Engineer: The target is a bacterial four-helix bundle protein: MNNLVLNSKYPLEERTAKFGEDIIRFCSGLSLNTITQPVVNQLIRSGTGIGANYMEANGGSSRKDFQNKIYICKKETQETKHWLRMMKVCFPERLDTIEKLWAEAQELTLIFSKIVSTLKNGKELVKTSN

The starting design is a 70-residue minibinder: LQELLKKVIEDVVEANGGKLTPRQIRNLFDIAWALFMVLRRFPDPDEEGGEPSEESDERQQRAIAEFLMQ

Predicted complex (target, then binder):
Amino acid sequence: MNNLVLNSKYPLEERTAKFGEDIIRFCSGLSLNTITQPVVNQLIRSGTGIGANYMEANGGSSRKDFQNKIYICKKETQETKHWLRMMKVCFPERLDTIEKLWAEAQELTLIFSKIVSTLKNGKELVKTSN
Amino acid sequence: LQELLKKVIEDVVEANGGKLTPRQIRNLFDIAWALFMVLRRFPDPDEEGGEPSEESDERQQRAIAEFLMQ
């Protein structure tokens, strides 16, 4: 329990950064060809984009800006899941690693979805309470 | 603040009879922490950030607790 918080002001920044690093580490070990290269390029872009957009969200100047950036983070996680599905075809011998990455991308999708929905619902509740 | 959030998560786990997996608990904590940080900075969705207060923190903690309990 204590380890969950002591290493970062924003635990999700570290988690999304680590996911991007895992994507890079995985892709750097692949032998690419004309067909697989575009798929790997897209996976790297979307997978590392999750943390980049979350960093921008935390640096934003308003709650609306934060919500917009979190929505982008969610979209990037959904795109990353798609490219990981394509990777199962490109590198069937790496299925175990691909499935682990897909599972983390799915967890991140759910996390960002909950953050967005909670902020939208909280906005309506505050408005109603006043 | 951080300690209160940990207590809320512990209460949710206890209410579910300890059924939450370590991964589910981590996810809830990451969600709650992100919400706490943004709501503390921007309690009014139409206004820019302000200084945190005990009243604002308590209101935000109740909102997060409602989310975590479903």

How does it sit?

Analyst: All structures and binding effects here are computed predictions, not measurements. The binder's second helix supplies most of the interface. Its N27 hydrogen-bonds to target R15 and E107, its I31 and L35 lie against the target helix around I115, and its R41 hydrogen-bonds to the backbone of target N58 and G60. In the following loop, binder F42 rests on target S61, S62 and R63.

Engineer: The first round is Q2S/I25K/W33F. Binder Q2 touches target V5, I25 has no steady partner, and W33 meets target K9 and P11. Is this a better binder?

Analyst: No, the two are predicted to be on par. F33 keeps target P11 but loses the hydrogen bond to K9's backbone, and S2 leaves target V5, so those contacts seem dispensable. The start remains the baseline.

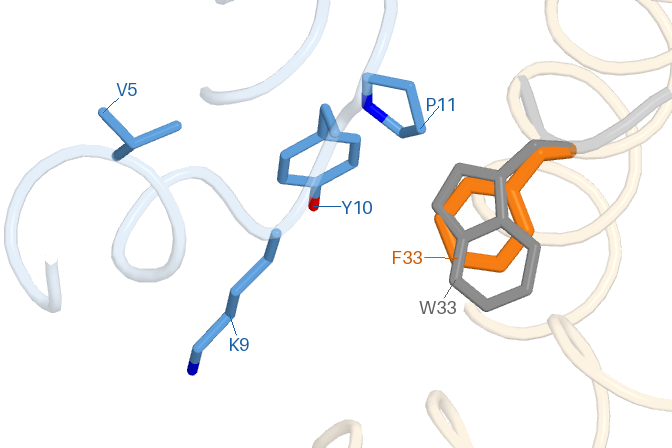
W33F near target K9 and P11, with the old side chain gray, the new one orange and target residues blue. In every panel, a dashed line is a polar contact in that particular model; the discussion ignores those that don't recur across predictions.

Engineer: Binder R23 forms salt bridges with target E104 and E107, and F29 covers target L4 and V5. Does R23S/F29R/W33M impair binding?

Analyst: No, predicted binding is intact, and the baseline stays. S23 and R29 only graze the target, while M33 keeps target P11. The salt bridges appear optional.

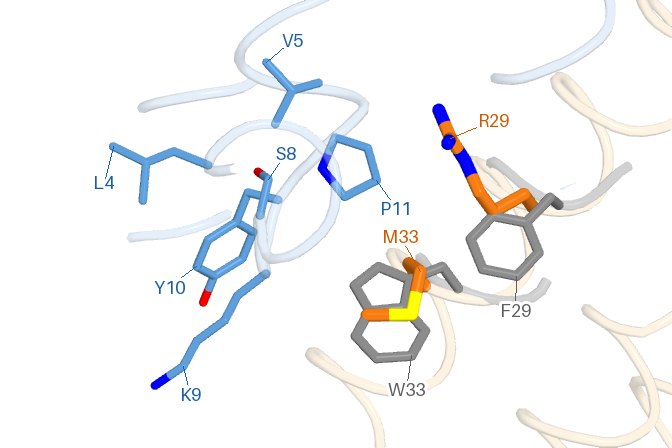
W33M and F29R near target L4, V5 and P11.

Engineer: Binder E3 has no steady partner, R23 sits near target R15 as well as the glutamates, and D30 pairs with that arginine. How would E3R/R23K/D30F change engagement?

Analyst: It strengthens predicted engagement and becomes the baseline. R3 stays free, K23 leans on target E107, and F30 lies against target V5, P11, L12 and R15. Covering this largely nonpolar patch may be worth more than a salt bridge, though no substitution is isolated.

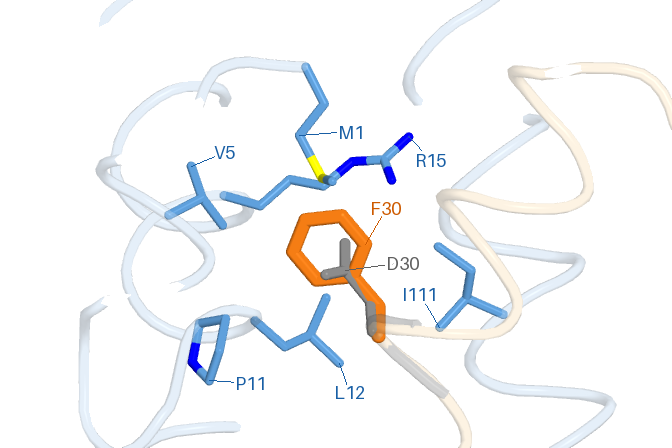
D30F among target V5, P11, L12 and R15.

Engineer: Binder R26 is near the like charge of target R15, and F67 touches target T118 and L125. Is binding increased, decreased or unchanged with R26Q/F67M?

Analyst: Unchanged in the prediction, so neither is kept. Q26 brushes target N2 and R15, and M67 retains only target T118. Any relief of repulsion may be small or offset.

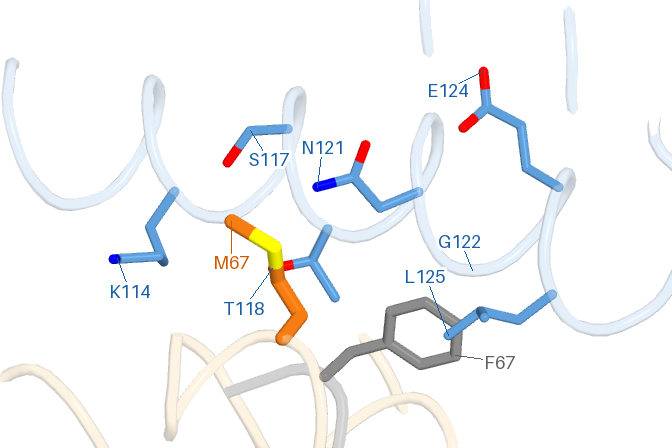
F67M near target T118 and L125.

Engineer: Binder F30 covers that nonpolar patch, and P43's backbone hydrogen-bonds to target R63. Does F30R/P43E tighten or loosen the complex?

Analyst: It greatly loosens the modelled complex, leaving no reliable placement. Target R15 might repel an arginine at binder position 30, and losing proline might relax the loop.

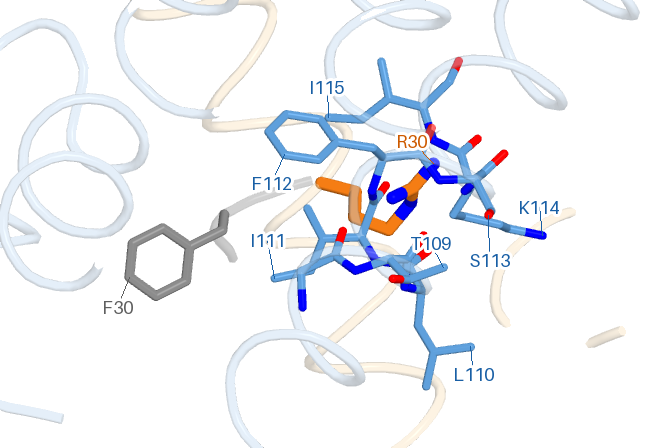
F30R laid onto the earlier design's pose, with target I111, K114 and I115.

Engineer: Binder K23 touches target E107, and R41 bonds to the target backbone. Does K23H/R41T make a better binder than the baseline?

Analyst: No, it is predicted to be poorer. H23 gains a hydrogen bond to target E107, but T41 loses the bonds to target N58 and G60. Threonine is probably too short to reach them.

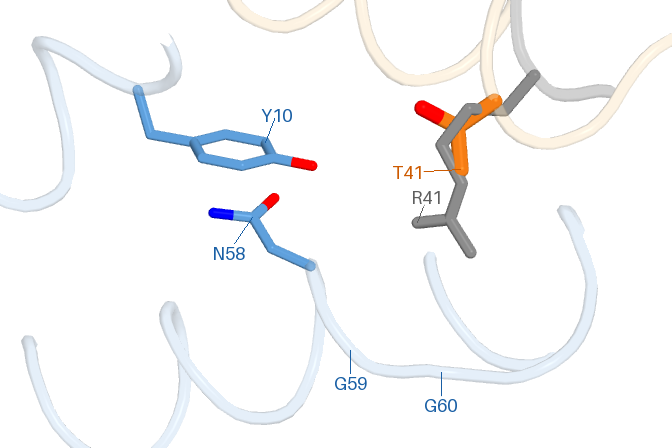
R41T near target Y10, N58 and G60.

Engineer: Binder N27 links target R15 and E107, and F67 rests on target T118 and L125. Does N27F/F67T impair binding?

Analyst: Yes, predicted binding is severely impaired, with no dependable pose. Phenylalanine cannot make asparagine's hydrogen bonds, a plausible cause, although F67T may contribute.

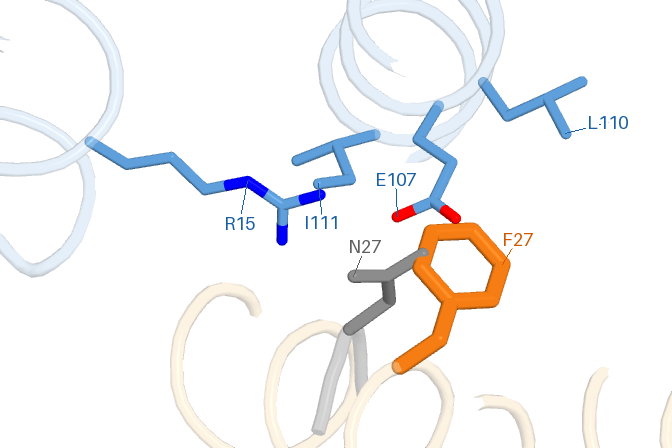
N27F near target R15, E107 and I111.

Engineer: Binder M37 touches target K9 and Y10, and F42 lies along target S61 to R63. What would M37K/F42Y do to engagement?

Analyst: It weakens modelled engagement. K37 keeps only target Y10, and Y42 bonds to the backbone of target G60 while binder R41 loses that bond. The hydroxyl may compete with R41, or target K9 may repel the new lysine.

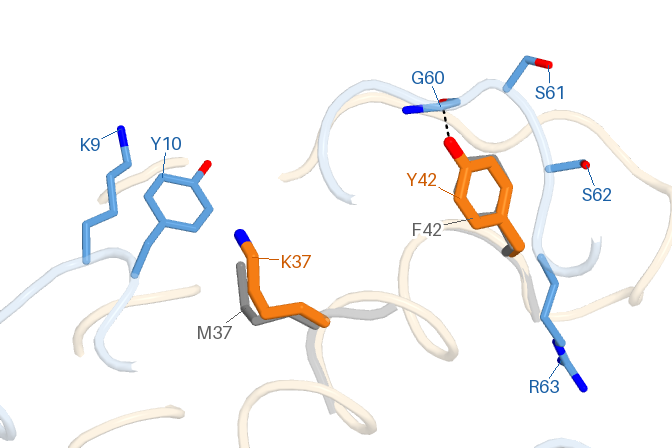
F42Y and M37K near target K9, Y10, G60 and R63.

Engineer: Binder V38 touches target F66, P45 touches target R63, and I25 is free. How would you classify binding with I25K/V38Y/P45E?

Analyst: Decreased, by prediction. Y38 reaches target R63, F66 and L119, but binder L35 loses target I115, and binder L39 and E45 lack the earlier contacts with R63. The large ring may crowd its neighbours.

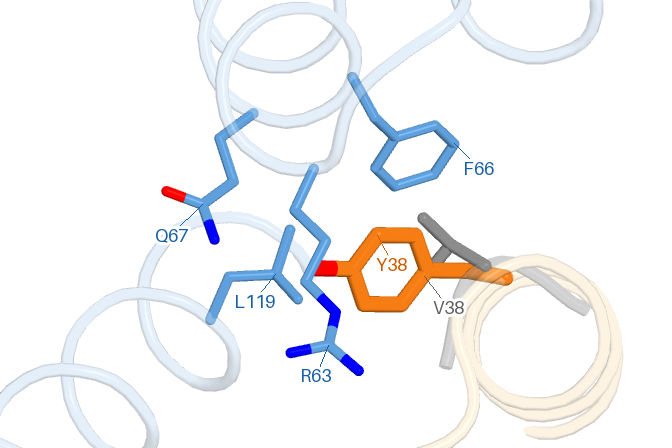
V38Y among target R63, F66 and L119.

Engineer: R26V/F42I replaces the arginine near target R15 and the ring on target S61 to R63. Is the complex tighter or looser?

Analyst: The modelled complex is looser. V26 skims the target, and I42 keeps the ring's partners, but binder P43 loses its bond to target R63. A branched side chain may seat the loop less well.

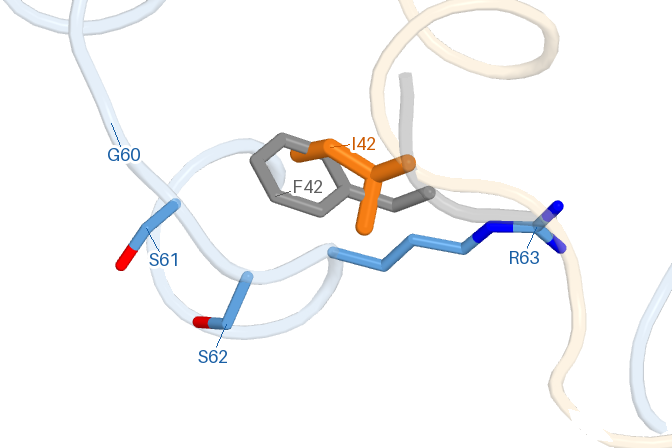
F42I beside target S61, S62 and R63.

Engineer: F42L/D44M/D46N changes that ring again, with binder D44, which grazes target R63, and D46, which has no steady partner. Is it a better binder?

Analyst: No, it is predicted to be far poorer. No trustworthy pose emerges, so contacts cannot explain it, though all three substitutions fall in one loop.

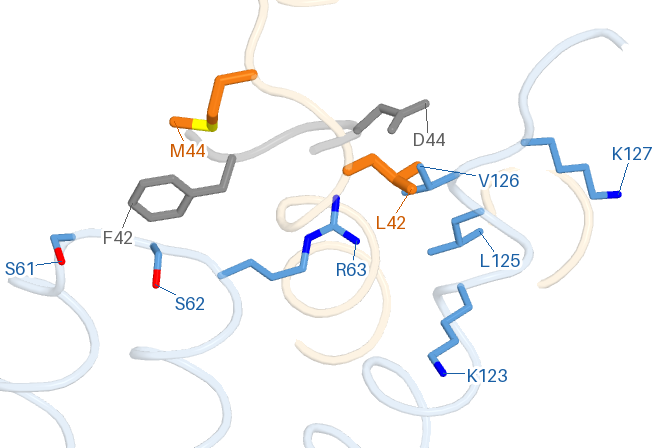
F42L and D44M laid onto the earlier design's pose, with target R63, V126 and K127.

Engineer: Binder N27 bonds to target R15 and E107, P45 touches target R63, and A63 makes no lasting contact. Does N27S/P45D/A63D impair binding?

Analyst: Yes, heavily, in the prediction. D45 still touches target R63 and binder D63 stays free, but S27 keeps only target I111. Its missing hydrogen bonds are a likely contributor.

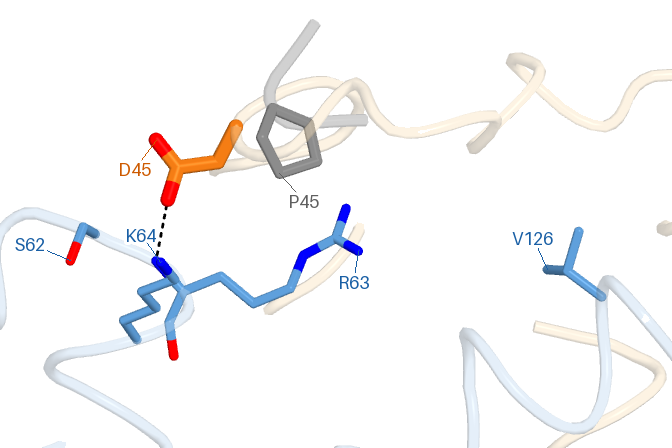
P45D near target S62, R63 and K64.

Engineer: Binder L35 sits against target I115, T118 and L119, and L39 against target R63. How would L35Y/L39R change engagement?

Analyst: It sharply weakens predicted engagement, and the binder's placement becomes uncertain. Tyrosine may be too bulky for that surface, and arginine would face a like charge.

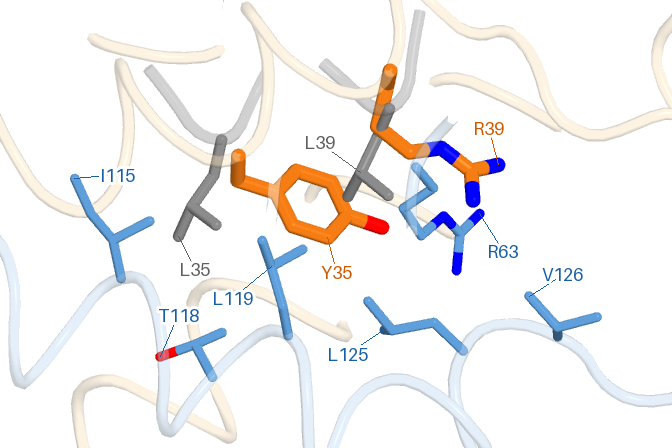
L35Y and L39R laid onto the earlier design's pose, with target R63, I115 and L119.

Engineer: N27E/A34L/R41L replaces the binder's hydrogen-bonding N27 and R41, plus A34, which lightly touches target Y54 and I115. Does binding rise, fall or hold?

Analyst: Predicted binding falls steeply, without a credible pose. Disrupted hydrogen bonds and crowding at binder position 34 are both possible causes.

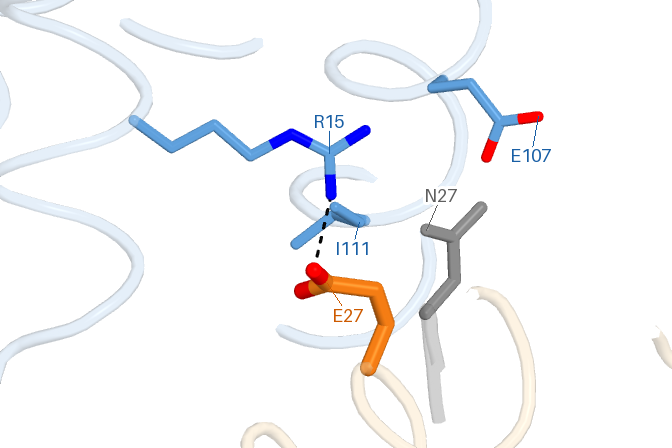
N27E near target R15, E107 and I111.

Engineer: Binder F30 covers target V5, P11, L12 and R15, and F42 covers target S61 to R63. Does F30I/F42Y tighten or loosen the complex?

Analyst: It loosens the computed complex. I30 loses target P11 and R15, while Y42 adds bonds to the backbone of target G60 and S62. Both variants carrying Y42 fare worse, so tyrosine may be unhelpful despite its extra bonds.

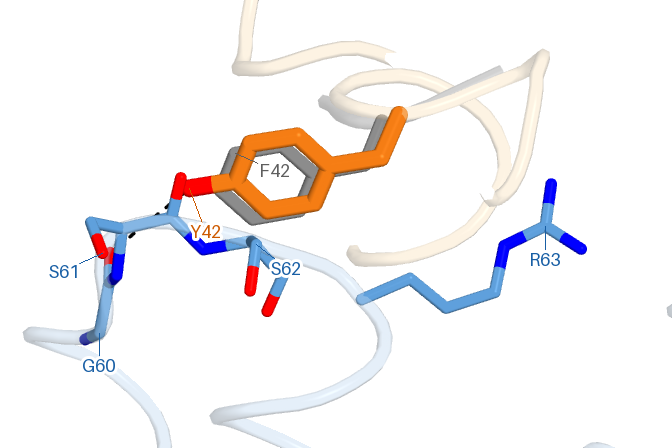
F42Y beside target G60, S62 and R63.

Engineer: Binder K23 touches target E107, R26 is near target R15, and I31 meets target I111, K114 and I115. Is K23R/R26L/I31V a better binder?

Analyst: No, it is expected to be poorer. R23 regains its salt bridges, L26 has no steady partner, and V31 keeps the same neighbours. The contacts don't explain the loss, though valine may fill the space less fully.

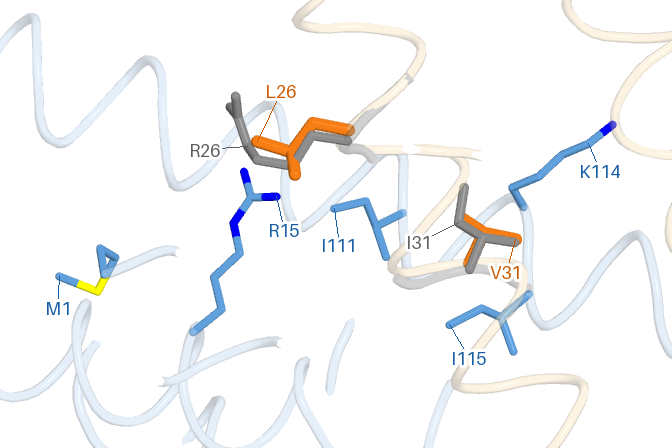
I31V and R26L near target R15, I111, K114 and I115.

Engineer: Binder R26 and F30 both adjoin target R15, with F30 also on the nonpolar patch. Does R26M/F30M impair binding?

Analyst: No, it greatly improves predicted binding and becomes the baseline. M26 has no steady contact, and M30 rests on target R15. Elsewhere, binder Q2 bonds to the backbone of target S8, and binder D44 and D46 form salt bridges with target K127, although P43 loses its bond to target R63. Less repulsion and a flexible side chain may together let the binder settle differently. Charge removal alone seems insufficient, since variants with Q26, V26 or L26 show no gain.

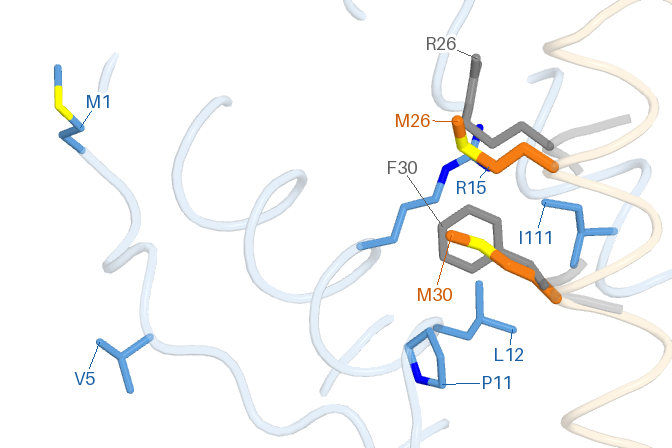
F30M and R26M near target V5, P11, L12 and R15.

Engineer: Binder M30 now touches target R15, L39 meets target R63 and L125, and F67 covers target T118, G122 and L125. How would M30D/L39Q/F67E change engagement?

Analyst: It weakens modelled engagement drastically, and the pose moves. D30 pairs with target R15 and Q39 bonds to target R63, but E67 loses contact, and the salt bridges from binder K23 and D44 break. The new polar contacts apparently cannot replace nonpolar packing.

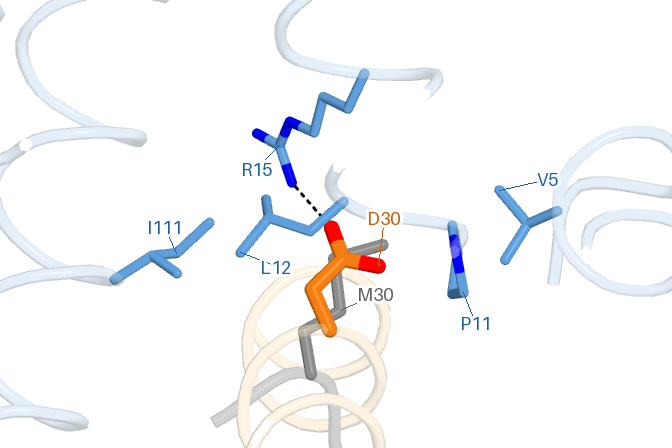
M30D near target L12 and R15.

Engineer: Binder R41 bonds to target N58 and G60, and F42 rests on target S61 to R63. How would you classify binding with R41S/F42W?

Analyst: Greatly decreased in the prediction, with no reliable arrangement. Serine probably cannot reach the target backbone, and tryptophan may be too large.

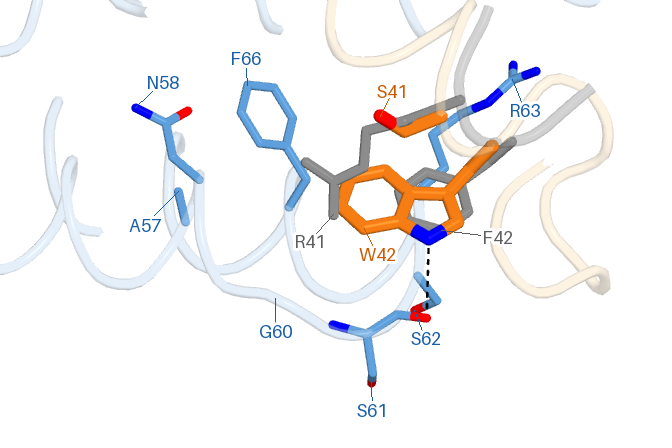
F42W and R41S near target N58, G60 and R63.

Engineer: Which design is best overall?

Analyst: The one carrying E3R/R23K/R26M/D30M relative to the start. It is predicted to bind far better, with a confidently modelled interface: LQRLLKKVIEDVVEANGGKLTPKQIMNLFMIAWALFMVLRRFPDPDEEGGEPSEESDERQQRAIAEFLMQ

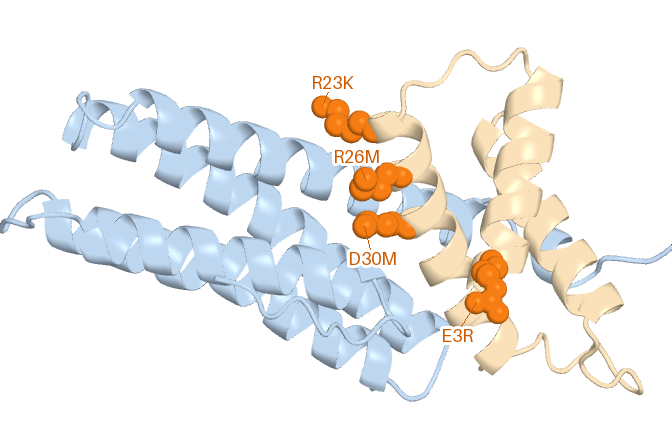
The final complex, with the target pale blue, the binder pale orange and side chains that differ from the start as orange spheres.

Engineer: What does this target want from a binder?

Analyst: The predictions favor a nonpolar helix face held by polar anchors. Binder N27 bonds to target R15 and E107, and the long R41 reaches the backbone of target N58 and G60. Between them, aliphatic I31, L35, V38 and L39 cover target I111, I115, L119, F66 and R63. Near target R15, the favored binder pair is methionine at 26 and 30. In the binder's loop, phenylalanine suits position 42, and acidic D44 and D46 meet target K127, while F67 on the third helix adds packing around target T118. Binder positions 23, 29 and 33 look more tolerant.

Because the substitutions come in groups, individual preferences are inferences. Still, the predictions argue against replacing binder N27, R41 or F42, putting a charge at 30, introducing large rings at 35 or 38, or making 39 and 67 polar.